# Tuning a minibinder against a DUF559 protein

The target is a DUF559 domain-containing protein from Pseudomonadota.

Target sequence: MPRAKKTALTQARSMRRVPTDAERKLWSLLRRRQIRGWYFRRQHPIPPYIADFACIEAKLVVEVDGGQHAESSYDAVRDRQMRHAGWRVMRFWNTDVLGNPEGVARMIWEALGPLPDPPPPSAGERDWGDAS

Starting binder: SVLEIIREIAEAYPEESREIRRAIRRGASVERLLDMLEPLFIERGEDLDEVEYLRRRARAEQQ

All structures and binding outcomes here are computer predictions, not measurements.

## Helix 4, helix 1 and the adjoining loop

Round 1 makes Glu50→Leu and Arg56→Ala in helix 4 of the starting binder, our first template. Glu50 rests on target Tyr39 and forms a salt bridge with target Arg41, while Arg56 grazes target Pro120. Predicted binding is much weaker, and no reliable pose emerges. Losing the salt bridge is a plausible cause, though the two mutations cannot be separated.

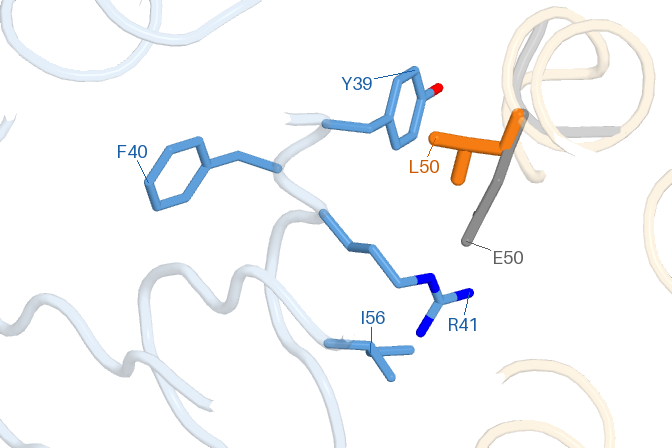
Glu50→Leu overlaid on the template's pose near target Tyr39 and Arg41, with the old side chain gray, the new orange and target residues blue. Here and below, any dashes link polar atoms that lie close in one sampled model; only those that persist from model to model count as bonds in the text.

Round 2 tries Tyr13→Met at a loop residue lying against target Pro45. The mutation is computed to be unfavorable. The binder's placement becomes uncertain, but a flat ring may suit proline better than a flexible chain does.

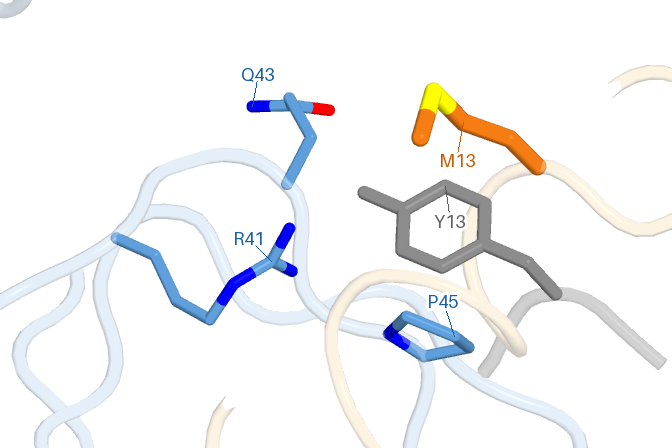
Tyr13→Met beside target Arg41, Gln43 and Pro45.

Round 3 pairs Glu8→Asp with Ile9→Phe in helix 1. Both original residues touch target Ile56, and Glu8 also meets target Trp87, His44 and Lys59 through packing, a hydrogen bond and a salt bridge, respectively. The pair is expected to reduce affinity. Without a dependable pose, shorter reach and added bulk both remain possible causes.

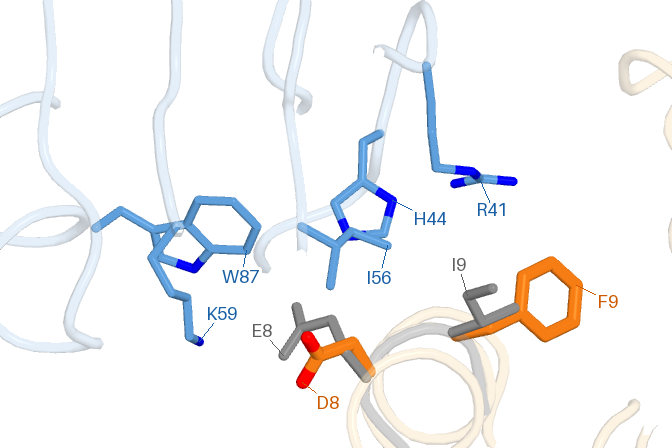
Glu8→Asp and Ile9→Phe overlaid on the template's pose near target Ile56, Lys59 and Trp87.

Round 4 makes Tyr53→His in helix 4, where tyrosine contacts target Arg33 and Pro119 and hydrogen-bonds to target Glu57. Predicted binding is stronger, and this becomes the template. The binder shifts, with histidine keeping both packing contacts and hydrogen-bonding to target Arg33 instead. A smaller polar ring may fit more easily here.

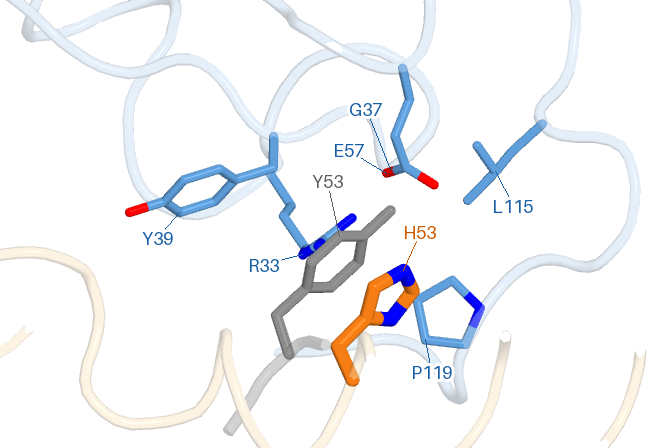
Tyr53→His among target Arg33, Glu57 and Pro119.

## Helix 3 and the target's arginines

Round 5 tries Arg44→Gln in helix 3. The arginine hydrogen-bonds to the backbone of target Arg42, close to the like charges of target Arg16 and Arg41. The change is computed to be unfavorable. Glutamine finds no lasting partner, and packing on target Arg41 and Leu9 is lost elsewhere, perhaps outweighing any relief from repulsion.

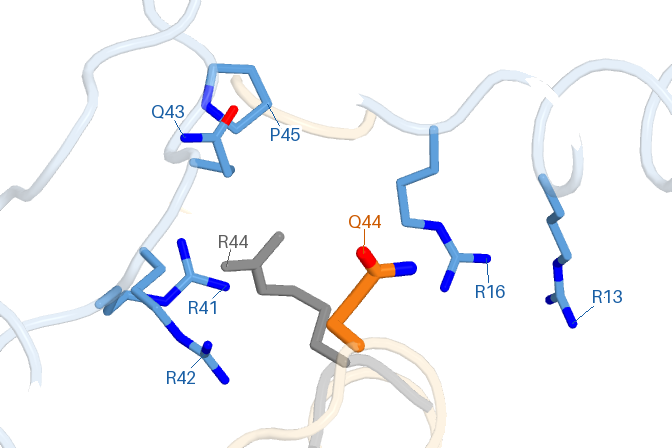
Arg44→Gln near target Arg16, Arg41 and Arg42.

Round 6 makes Asp49→Glu at a helix 4 position with no stable target contact. Predicted binding weakens. Glutamate gains a salt bridge to target Arg33, but binder His53 switches its hydrogen bond from that arginine to target Glu57, and binder Ile9 leaves target Arg41. The rearrangement may cost more than the bridge returns.

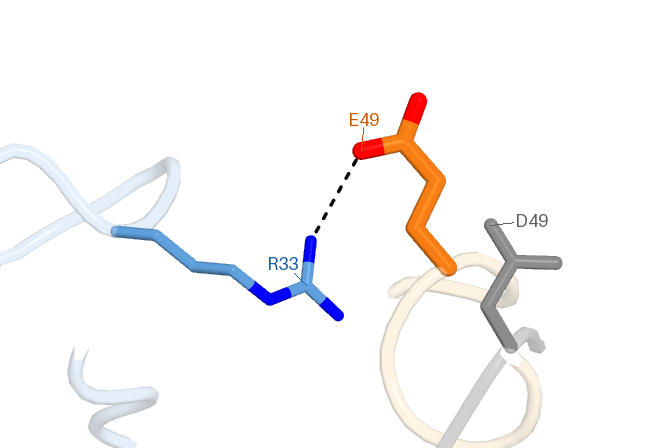
Asp49→Glu beside target Arg33.

Round 7 combines Ile5→Thr in helix 1 with Phe41→Tyr in helix 3. Ile5 sits against target Ile56 and Glu57, while Phe41 only brushes target Arg41. The pair is expected to enhance affinity greatly and joins the template.

Thr5 keeps the same partners, and Tyr41 hydrogen-bonds to target Arg41. In the shifted pose, that arginine also gains a hydrogen bond from binder Tyr13 and a salt bridge from binder Glu50, while binder Asp47 bonds to target Tyr39. Some packing on target Leu9 and Arg41 disappears. The polar network may explain the gain, but neither mutation can be credited alone.

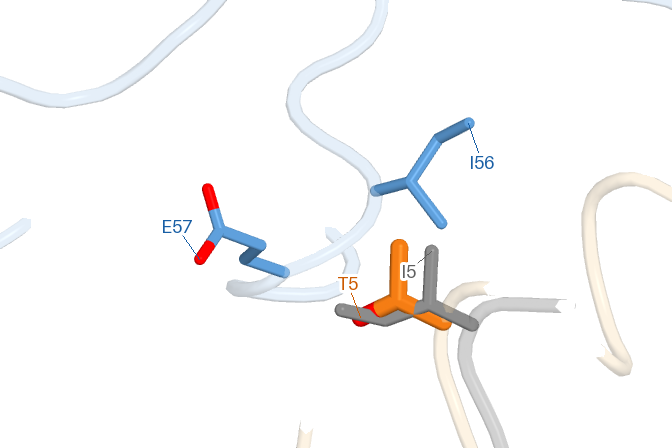
Ile5→Thr against target Ile56 and Glu57.

## Around target Pro45

Round 8 makes Ala12→Gly in helix 1, where alanine rests on target Pro45. Predicted binding is far weaker. Glycine scarcely reaches the proline, although binder Glu46 gains a salt bridge to target Arg41. Removing the methyl group probably costs both packing and helix stability.

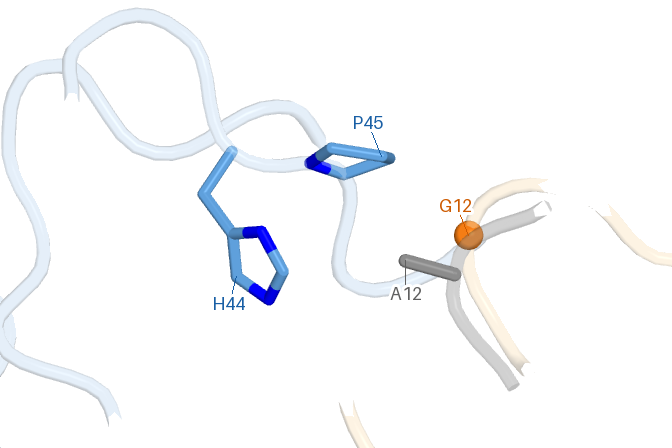
Ala12→Gly beside target His44 and Pro45.

Round 9 combines Tyr13→Val and Arg44→Phe. Tyr13 touches target Pro45 and hydrogen-bonds to target Arg41, while Arg44 has no steady partner in this template. The result is computed to be strongly unfavorable. Both new residues contact target Leu9, and valine also meets target Ala8. These nonpolar contacts may be poor substitutes for tyrosine's ring and hydroxyl, though phenylalanine could share the blame.

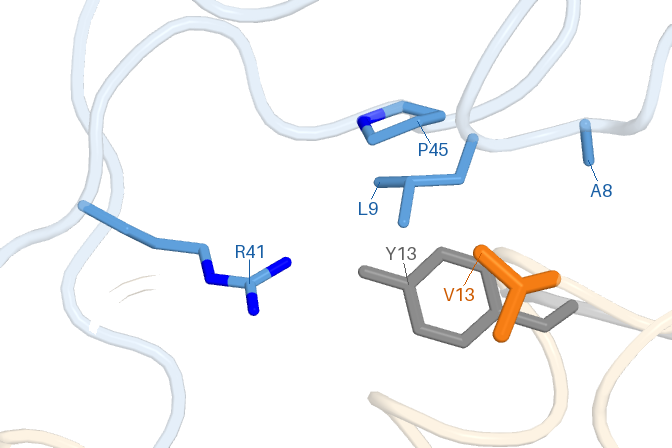
Tyr13→Val with target Ala8, Leu9, Arg41 and Pro45.

## Around target Ile56 and Glu57

Round 10 tries Arg57→Met in helix 4. The arginine forms a salt bridge with target Glu57, touches target Leu115 and hydrogen-bonds to the backbone of target Pro116. The mutation is expected to reduce affinity sharply. Methionine settles on target Pro119 instead. Despite new contacts elsewhere, the lost charge and hydrogen-bond donors probably dominate.

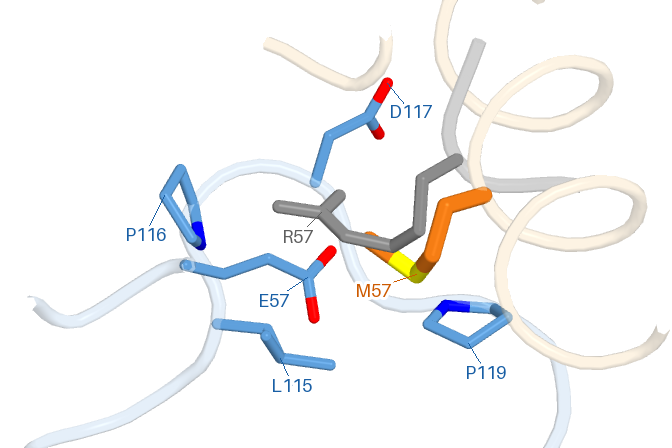
Arg57→Met near target Glu57, Pro116 and Pro119.

Round 11 makes Glu8→Leu and, in a loop, Asp47→Phe. Glu8 contacts target Ile56 and Trp87 and pairs with target Lys59, while Asp47 hydrogen-bonds to target Tyr39. Predicted binding is much weaker. Leucine touches target Ile56 and Lys59 but loses Trp87, and phenylalanine finds no regular partner. Either lost packing or lost polar contacts could be responsible.

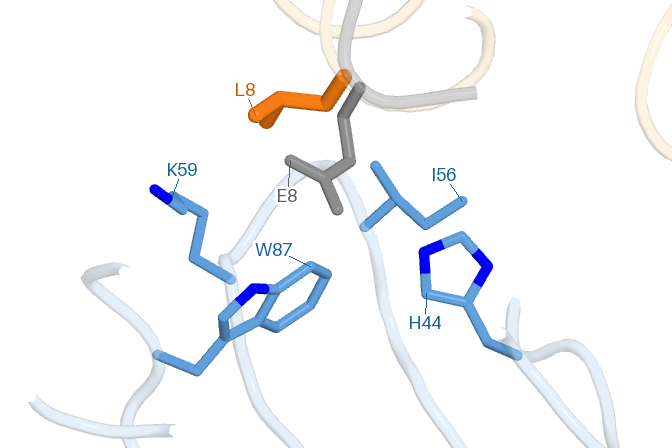
Glu8→Leu among target Ile56, Lys59 and Trp87.

Round 12 pairs Tyr41→Phe with Arg57→His. Tyr41 hydrogen-bonds to target Arg41, and Arg57 engages target Glu57, Leu115 and Pro116. Together they are computed to be highly unfavorable. No trustworthy pose results, but the missing hydroxyl and histidine's shorter, mostly neutral side chain could each contribute.

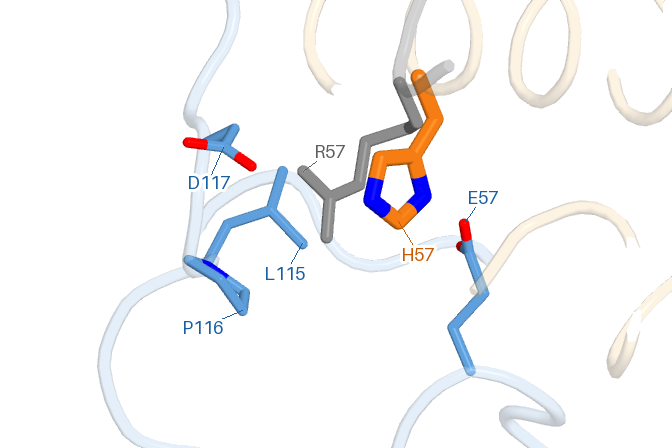
Arg57→His near target Glu57, Leu115 and Pro116.

Round 13 makes Glu8→Thr, replacing the residue that touches target Ile56 and Trp87 and bridges to target Lys59. Predicted binding is stronger, and the template takes on Thr8. Threonine retains both packing partners without the bridge. Meanwhile, binder Glu46 pairs with target Arg41, and binder Asp47 loses its bond to target Tyr39. Compact packing may matter more than charge at position 8.

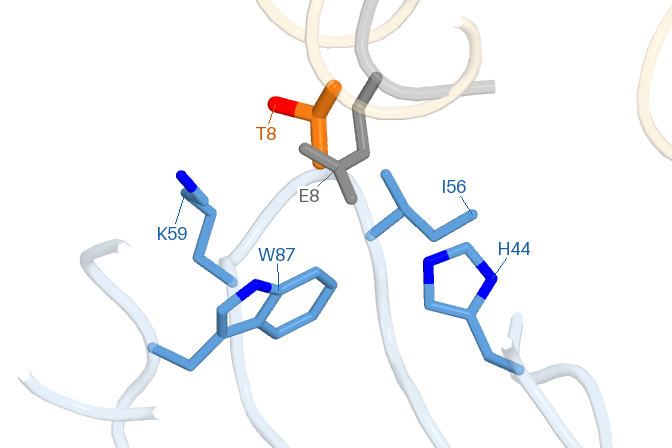
Glu8→Thr among target Ile56, Lys59 and Trp87.

Round 14 combines Asp47→Met and Arg57→Phe. Asp47 now only skims target Tyr39, while Arg57 still holds target Glu57, Leu115 and Pro116. This is expected to reduce affinity greatly. The pose is unresolved, but loss of arginine's polar contacts would agree with round 10.

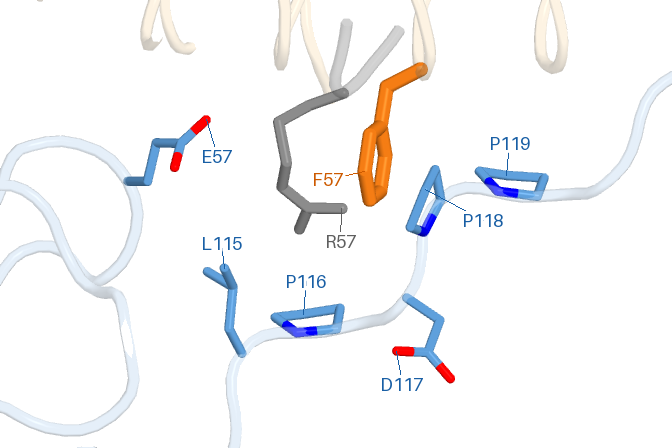
Arg57→Phe near target Glu57, Leu115 and Pro116.

## The acidic residues of helix 4

Round 15 tries Glu50→Asp. The glutamate meets target Tyr39 through packing and a backbone hydrogen bond, and forms a salt bridge with target Arg41. Predicted binding is far weaker, with no reliable placement. Since the charge is unchanged, reach is probably what matters.

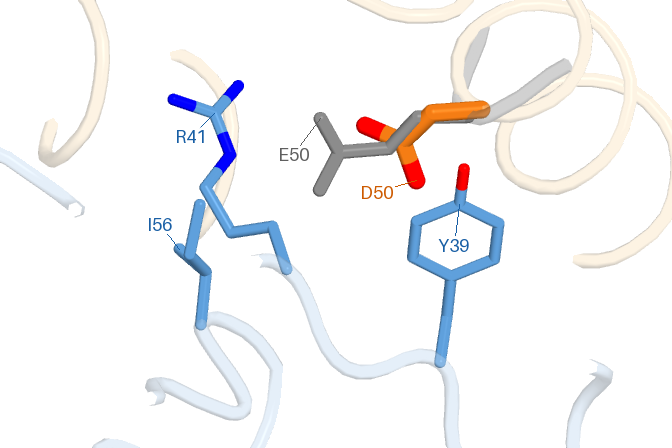
Glu50→Asp overlaid on the template's pose near target Tyr39 and Arg41.

Round 16 revisits Asp49→Glu, now that aspartate already forms a salt bridge with target Arg33. Predicted binding is essentially unchanged, so the template keeps Asp49. Glutamate preserves the bridge, and binder Asp47 regains its bond to target Tyr39. As in round 6, the extra length seems to offer no net benefit.

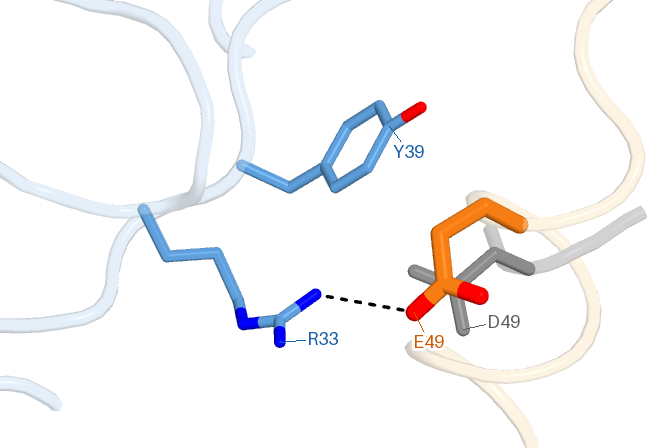
Asp49→Glu with target Arg33 and Tyr39.

## The interface as a whole

The best design carries Ile5→Thr, Glu8→Thr, Phe41→Tyr and Tyr53→His, and its predicted binding is much stronger than the starting binder's.

Final binder: SVLETIRTIAEAYPEESREIRRAIRRGASVERLLDMLEPLYIERGEDLDEVEHLRRRARAEQQ

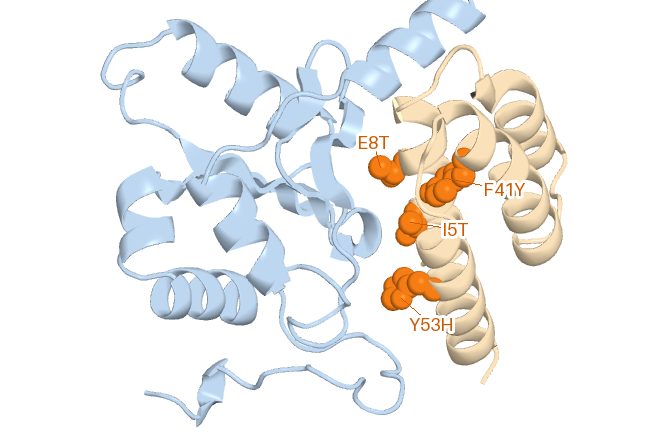
The final complex, with the target pale blue, the binder pale orange and the mutated side chains as orange spheres.

The predictions favor a binder that surrounds target Arg41 with tyrosines at positions 13 and 41 and glutamates at 46 and 50. They also favor arginine at binder position 57, reaching target Glu57 and the Pro116 backbone, and histidine at 53, beside target Arg33. On helix 1, compact side chains fare well: Thr5 and Thr8 against target Ile56, and Ala12 against target Pro45. The benefit of Thr5 and Tyr41 is seen only jointly.

The predictions argue against shortening binder Glu50, removing the Ala12 methyl group, or replacing Tyr13 or Arg57. Glutamine at 44 and glutamate at 49 bring no advantage, and every variant that trades a charged residue for a hydrophobic one is computed to bind more weakly.